# Editing a minibinder against the Harryflintia acetispora DUF2634 domain-containing protein

Target, the DUF2634 domain-containing protein: MDSKLKNGDHARDARGLSIPLDADGLLIQNAMIRLMVKKGSFPLNRELGSLLWRLPRDTAGANALVSGYVQEALGPLRGVQVDGASCAYAGDRLTVHVSLTLRESKKTVELGVAL

Starting binder: SQRELLRRLLEKMEEIQRIVGEDKMPPVFIPYFITMVADFLKNLSPEETVKETEKFLKGLVEHFKREGVSEEKIEKAKAIMADMLEELKEYLAQ

In silico complex, binder last:
């Protein structure tokens, strides 16, 4: 897996190398990894990742599938609850929007993954 | 503190990546490792945390071997991993 985790993003480091070492930040980073990594591509855990890269490129088709793919990717992550997911274009890139609740802190978080 | 431990582990993972190269150890490996250790610290006993972390690091060595990383670089990476495990054990002994 390359450093962009992106296929649709970045020349760089989308990492979050601002080092989110607090509990909420670590959960958010874990969720982002599980959404951005292509399922099957991480050699040290083949179950890691999502099928988001397989979403159809039309908005209606993408929205028909996105919630299932997000729930599959994030299901193993115990500290978050998926509240919803949708797709829309941001410029010429299909972007997945995911709403999460962090179970311990009760905070809600909105994540974006550009494909 | 846990934050200081995780920061030091992250620095050591970055050192390993510099030794083996990003083509062999893509950037995603580092935040994945850090979030995994944090999850272990939260949910596992100290003994299991060390065991699972060591298991991941051994898997990483096997990955480097499969990718053709030289024996010399693998030895250097393993020395850093040993240091990482000792830091983890020292943290957990407190």
């Amino acid at each position: 897996m390359d450093s962009k985790l992106k296929n649709g993003d970045h020349a760089r480091d989308a990492r979050g190398l601002s080092i989110p070492l607090d509990a909420d930040g670590l959960l958010i980073q874990n969720a982002m990894i599980r959404l951005m990594v292509k399922k099957g591509s991480f050699p040290l855990n083949r179950e890691l990742g999502s099928l988001l890269w397989r979403l159809p490129r039309d908005t209606a088709g993408a929205n028909a599938l996105v919630s299932g793919y997000v729930q599959e990717a994030l299901g193993p992550l115990r500290g978050v609850q998926v509240d919803g997911a949708s797709c829309a274009y941001a410029g010429d890139r299909l972007t997945v929007h995911v709403s999460l609740t962090l179970r311990e802190s009760k905070k809600t978080v909105e994540l974006g993954v550009a494909l | 503190s846990q934050r200081e431990l995780l920061r030091r582990l992250l620095e050591k993972m970055e050192e390993i990546q510099r030794i083996v190269g990003e083509d062999k150890m893509p950037p995603v490996f580092i935040p994945y490792f850090i979030t995994m250790v944090a999850d272990f610290l939260k949910n596992l006993s100290p003994e299991e945390t060390v065991k699972e972390t060591e298991k991941f690091l051994k898997g990483l060595v096997e990955h480097f071997k499969r990718e053709g990383v030289s024996e010399e670089k693998i030895e250097k990476a393993k020395a850093i991993m040993a240091d990482m495990l000792e830091e983890l054990k020292e943290y957990l002994a407190q």

All structures and effects on binding reported here came from computation, not experiment.

## Design 1: p.Val28Leu

Binder Val28, in helix 2, packed against target Phe42. Compared with the starting binder, p.Val28Leu was predicted to reduce affinity sharply, so the start remained the running best. The pose shifted, leucine only grazed target Ile33, Met36 and Val37, and binder Pro26 took up contact with target Phe42. The longer side chain probably did not fit valine's space.

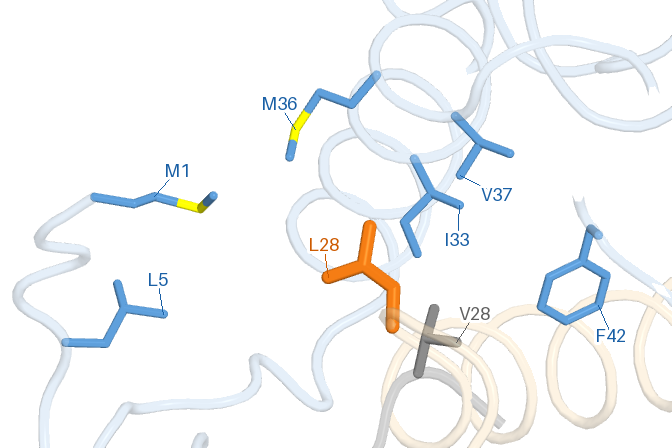
The p.Val28Leu site, with the old side chain gray, the new one orange, and target residues including Ile33, Val37 and Phe42 blue. The close-ups each come from a single predicted structure, whose polar contacts are dashed; the text counts only contacts that most of the models share.

## Design 2: p.Tyr32Ser and p.Ala38Pro

In binder helix 2, Tyr32 packed against target Phe42 and Leu48 and hydrogen-bonded to Asn45, while Ala38 lay against target Leu26. Predicted engagement of the target fell steeply, and both edits were dropped. The complex could not be modelled reliably. Serine lacks tyrosine's ring and reach, and proline disrupts helices, so either could have been responsible.

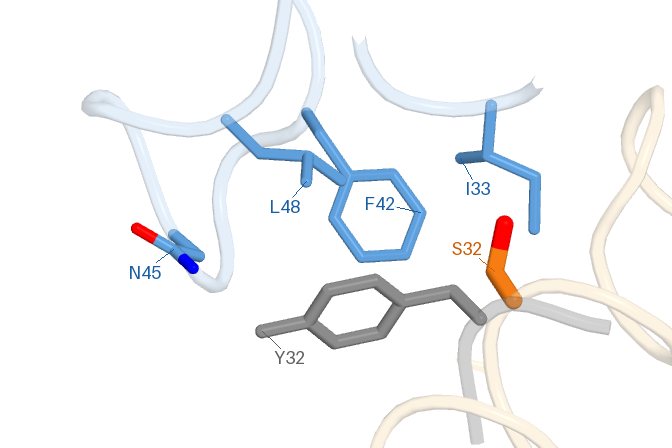
The p.Tyr32Ser site with target Ile33, Phe42, Asn45 and Leu48.

## Design 3: p.Leu10Ala and p.Phe29Leu

Binder Leu10, in helix 1, contacted target Ile19, and binder Phe29, in helix 2, covered target Phe42, Pro43 and Leu44. Against the running best, the pair was computed to be about equivalent and was not kept. Ala10 met target Leu17, and Leu29 retained only target Phe42. New packing of binder Pro26 against target Phe42 and Pro43 may have compensated.

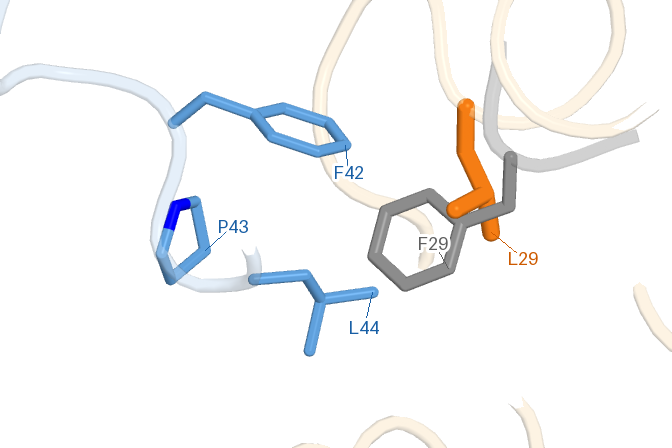
The p.Phe29Leu site with target Phe42, Pro43 and Leu44.

## Design 4: p.Pro26Asn and p.Phe29Met

Binder Pro26, in a loop, had no persistent target contact, whereas Phe29 lay across target Phe42, Pro43 and Leu44. These edits barely changed predicted binding and were set aside. Asn26 also lacked a persistent partner, and Met29 kept phenylalanine's contacts, suggesting that a flexible hydrophobic chain could replace the ring.

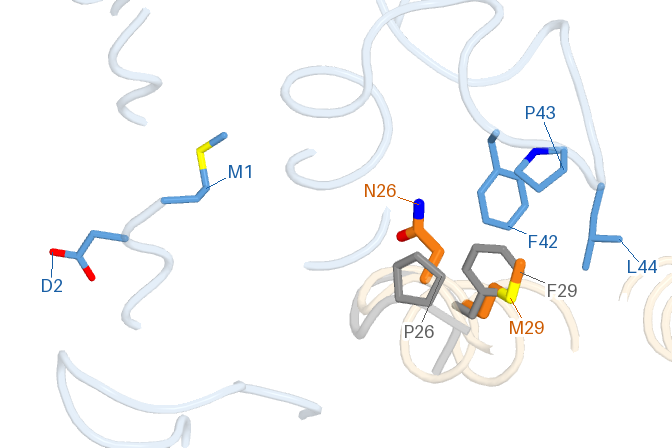
The p.Pro26Asn and p.Phe29Met sites with target Phe42, Pro43 and Leu44.

## Design 5: p.Val28Phe

This edit placed an aromatic ring where binder Val28 met target Phe42. It was predicted to reduce affinity and was discarded. The pose shifted, Phe28 packed against target Met36 and Val37 instead, and binder Phe29 lost target Pro43. As with leucine, added bulk seemed to displace the binder.

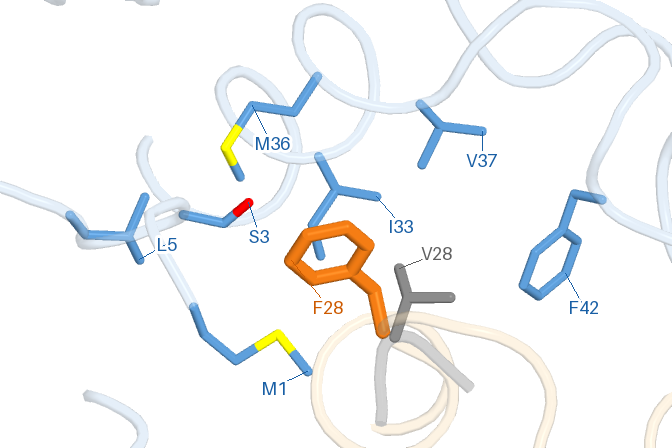
The p.Val28Phe site with target Met36, Val37 and Phe42.

## Design 6: p.Arg7Lys

Binder Arg7, in helix 1, only brushed target Leu21. Modelled engagement by the lysine variant was essentially unchanged, and arginine stayed. Lysine preserved both the positive charge and the marginal contact, which likely explained the tolerance.

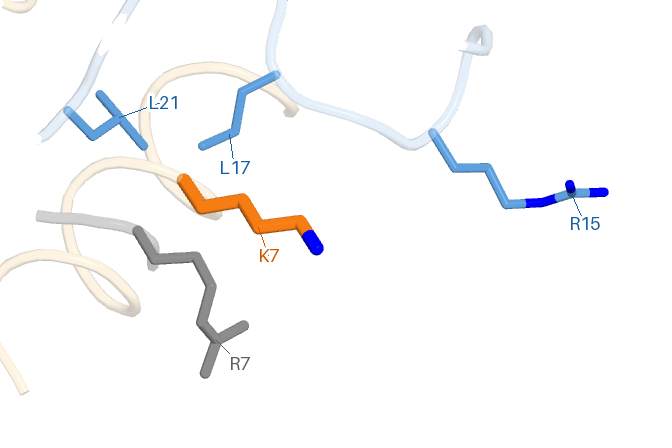
The p.Arg7Lys site with target Arg15, Leu17 and Leu21.

## Design 7: p.Leu60Val

Binder Leu60, in helix 3, packed against target Leu44. The valine variant roughly matched the running best in predicted binding and was not adopted. The shorter side chain scarcely reached target Leu44, suggesting that close packing from this position was dispensable.

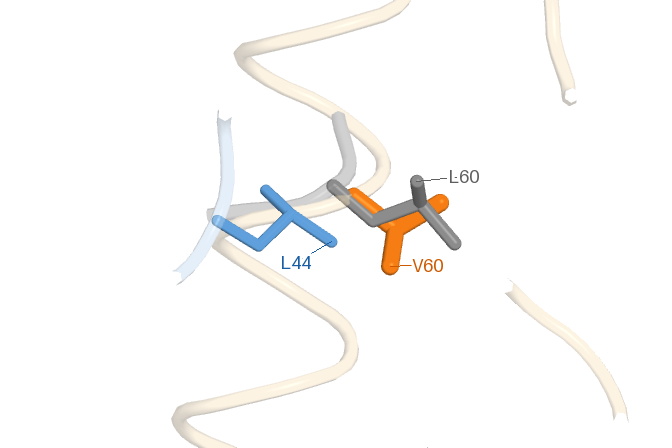
The p.Leu60Val site with target Leu44.

## Design 8: p.Lys42Leu and p.Leu60Phe

Binder Lys42, in helix 2, formed a salt bridge with target Glu104, and binder Leu60 contacted target Leu44. Together, the edits hurt predicted binding severely and were rejected. Uncharged Leu42 hardly touched target Glu104, while Phe60 still packed against target Leu44. The lost salt bridge was a plausible cause, although crowding by phenylalanine could not be excluded.

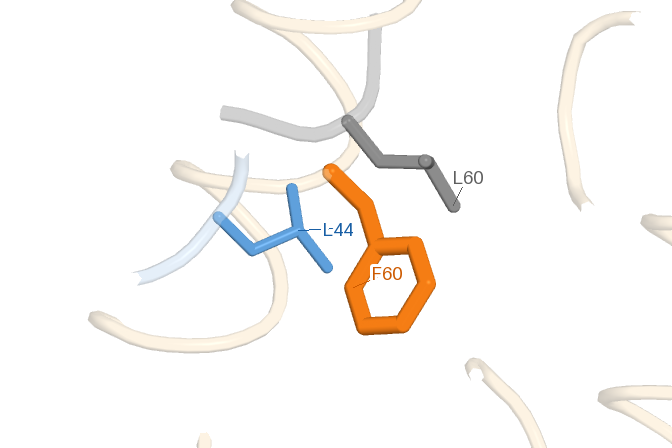
The p.Leu60Phe site with target Leu44.

## Design 9: p.Leu10Phe

This edit enlarged binder Leu10, which rested on target Ile19. It was predicted to preserve affinity and was not kept. Phe10 contacted target Ala11 and Ile19, and binder Arg3 gained a salt bridge to target Asp9. However, binder Glu14 approached the like-charged target Asp13 and binder Pro31 lost target Ile33, possibly cancelling those gains.

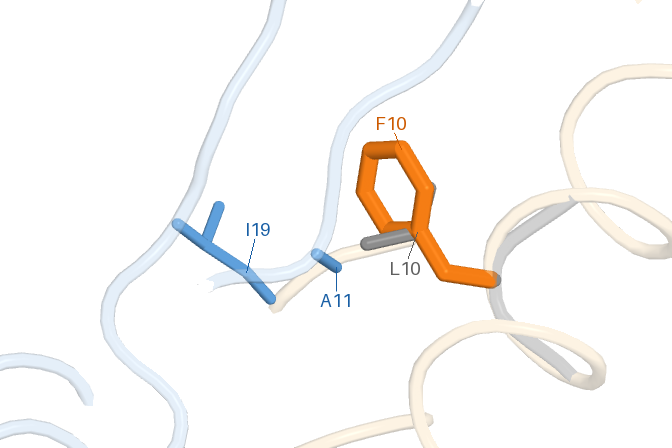
The p.Leu10Phe site with target Ala11 and Ile19, showing the old binder laid onto the new pose.

## Design 10: p.Gln2Tyr

Binder Gln2, at the start of helix 1, lightly touched target Leu26. Predicted engagement by the tyrosine variant waned, so glutamine stayed. Tyr2 only skimmed target Leu21 and Leu26, and binder Ala38 lost its packing on the latter. The rigid ring may have disturbed that contact without replacing it.

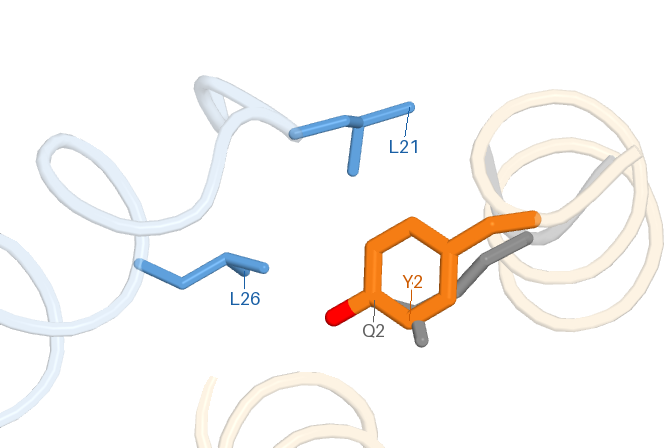
The p.Gln2Tyr site with target Leu21 and Leu26.

## Design 11: p.Thr35Val

Binder Thr35, in helix 2, packed against Gln29 and Asn30 of a target helix. The valine variant surpassed the running best in predicted binding and replaced it. Val35 kept those contacts and added target Leu26, which binder Leu6 now also reached. Exchanging a hydroxyl for a methyl group probably suited this hydrophobic neighbor without adding much bulk.

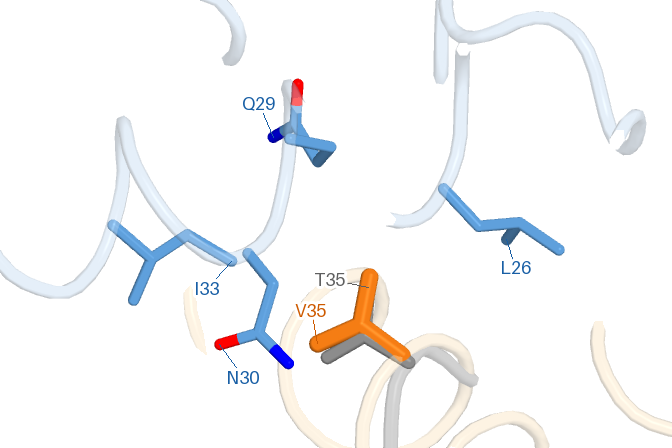
The p.Thr35Val site with target Leu26, Gln29, Asn30 and Ile33.

## Design 12: p.Arg7Met and p.Leu10Trp

In the running best, binder Arg7 grazed target Leu21, and binder Leu10 had no lasting target contact. The edits weakened predicted binding and were dropped. Met7 packed against target Leu21, and Trp10 against target Leu17 and Ile19. These added contacts did not explain the decline, and neither edit was tested alone.

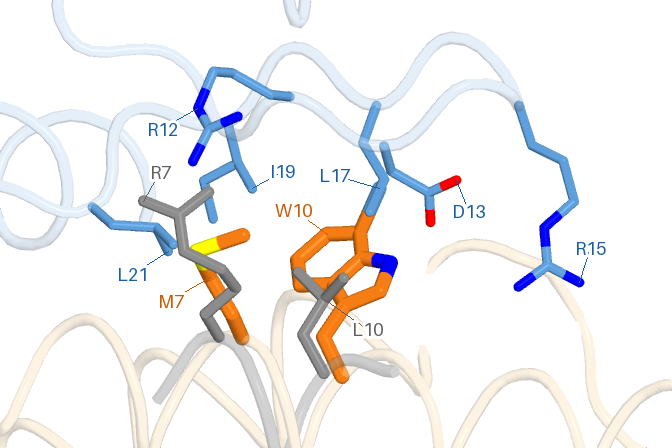
The p.Arg7Met and p.Leu10Trp sites with target Leu17, Ile19 and Leu21.

## Design 13: p.Glu14Leu and p.Asn43Tyr

Binder Glu14, in helix 1, brushed target Leu17, and binder Asn43, in helix 2, packed against target Arg78. The pair was predicted to enhance affinity, and both edits entered the running best. Leu14 contacted target Asp13, while Tyr43 remained against target Arg78. Removing a negative charge near aspartate or offering arginine an aromatic face could have helped, but the contributions were not separated.

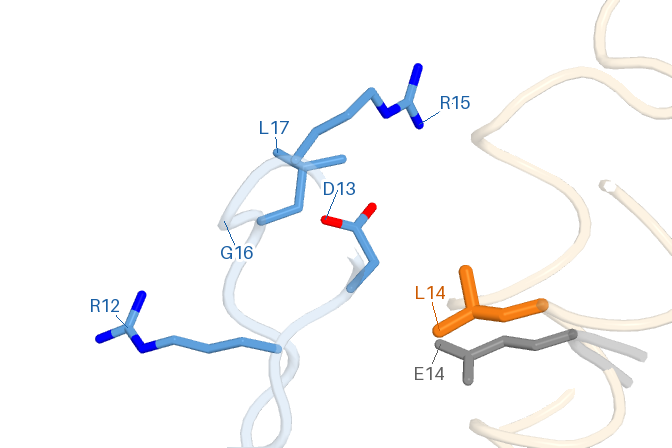
The p.Glu14Leu site with target Asp13 and Leu17.

## Design 14: p.Val35Ile

Binder Val35 contacted target Leu26, Gln29 and Asn30. Modelled engagement weakened with isoleucine, so valine was retained. Ile35 and binder Ala38 both lost target Leu26, and binder Tyr32 lost target Ile33. Even one extra carbon appeared to exceed the available room.

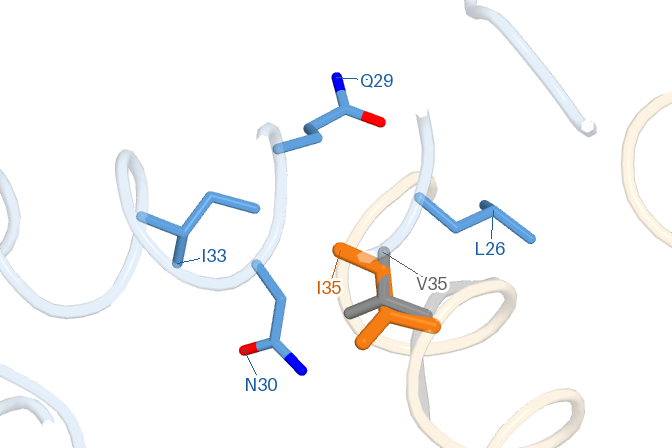
The p.Val35Ile site with target Leu26, Gln29, Asn30 and Ile33.

## Design 15: p.Val28Leu

Leucine was tested in the updated binder, where Val28 still packed against target Phe42. The variant fell below the running best in predicted binding and was discarded. Leu28 only grazed target Val37. Binder Phe29 lost target Phe42 and Pro43, and binder Phe56 lost target Leu44, suggesting that the misfit spread across this hydrophobic loop.

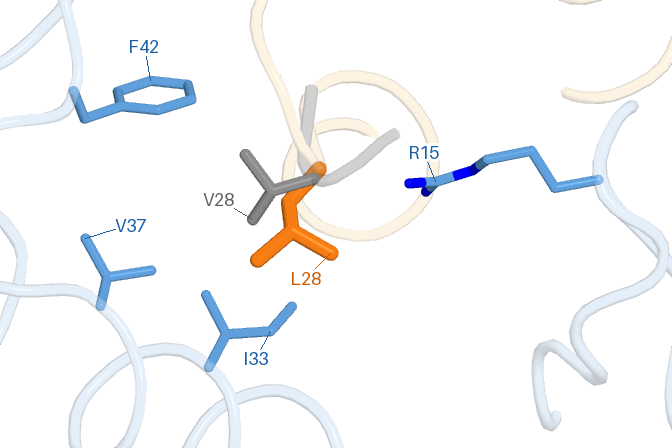
The p.Val28Leu site with target Ile33, Val37 and Phe42.

## Design 16: p.Leu44Glu

Binder Leu44, in the loop after helix 2, made no consistent target contact. Glutamate improved predicted binding, and this variant became the running best. Glu44 formed a salt bridge with target Arg78, and binder Asp39 regained one with the same arginine. Charge complementarity probably outweighed the lost contact between binder His63 and target Pro43.

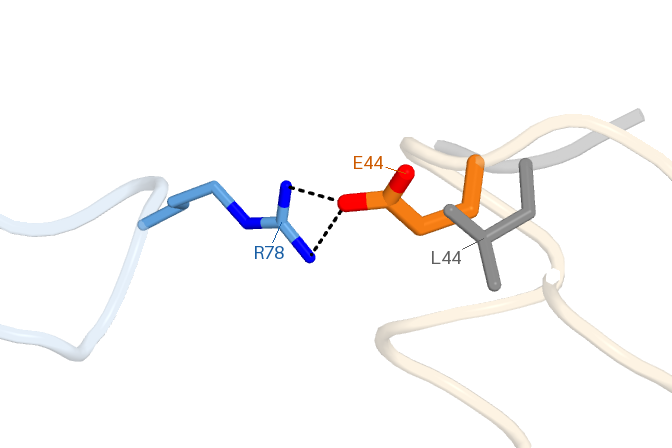
The p.Leu44Glu site with target Arg78.

## Design 17: p.Val28Leu

With binder Glu44 in place, leucine again replaced Val28, which contacted target Phe42. The edit was predicted to reduce affinity and was rejected. Leu28 barely reached target Val37, binder Tyr32 lost its hydrogen bond to target Asn45, and binder Phe29 lost target Pro43. The added salt bridge apparently did not relieve the size constraint.

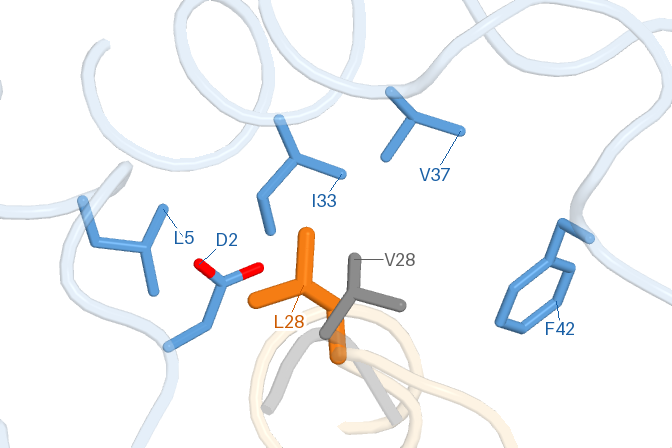
The p.Val28Leu site with target Ile33, Val37 and Phe42.

## Design 18: p.Gln2Met

Binder Gln2 still made only glancing contact with target Leu26. Predicted engagement persisted almost unchanged with methionine, and the edit was not adopted. Met2 touched target Leu26 just as lightly. Unlike tyrosine, it resembled glutamine in size and flexibility, which may explain its tolerance.

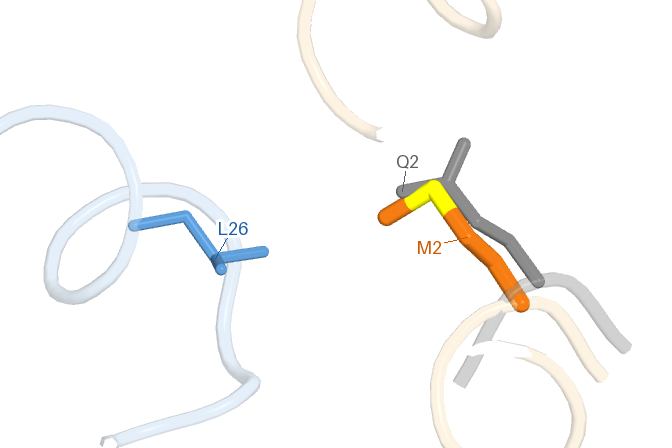
The p.Gln2Met site with target Leu26.

## The final binder and the target's preferences

Design 16 was the best overall, carrying p.Glu14Leu, p.Thr35Val, p.Asn43Tyr and p.Leu44Glu. Its interface was modelled with confidence, and its predicted binding was far better than that of the start.

Final binder: SQRELLRRLLEKMLEIQRIVGEDKMPPVFIPYFIVMVADFLKYESPEETVKETEKFLKGLVEHFKREGVSEEKIEKAKAIMADMLEELKEYLAQ

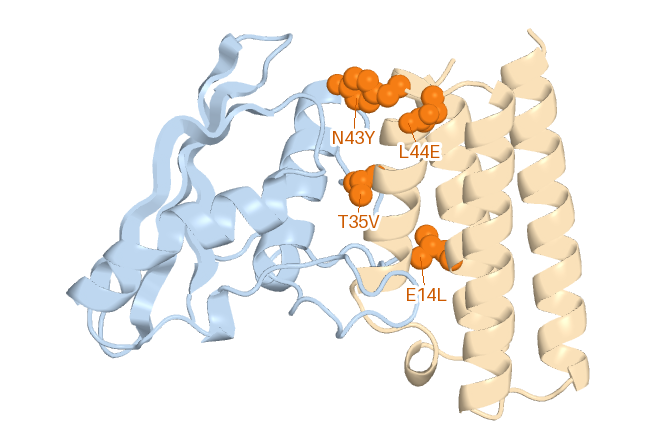
The final complex, with the target pale blue, the binder pale orange and the side chains that differ from the start as orange spheres.

The predictions favored close-fitting hydrophobic residues along binder helix 2: valine at 28 against target Phe42, and valine at 35 against target Leu26, Gln29 and Asn30. Binder Phe29, Phe56 and Leu60 covered the target's Phe42–Leu44 loop, with some latitude at positions 29 and 60. Binder Tyr32 combined aromatic packing with a hydrogen bond to target Asn45, and Ala38 lay against target Leu26, although these two were only edited together.

Complementary charges were also favored. Binder Asp39 and Glu44 paired with target Arg78, which Tyr43 packed against, and binder Lys42 paired with target Glu104. In binder helix 1, Arg3, Leu6 and Leu10 met target Leu21, Leu26 and Ile19, respectively, but extra packing from positions 7 and 10 brought no predicted gain.

The predictions argued against side chains larger than valine at binder positions 28 and 35, and against tyrosine at position 2. They also disfavored the pairs Ser32 with Pro38, Leu42 with Phe60, and Met7 with Trp10.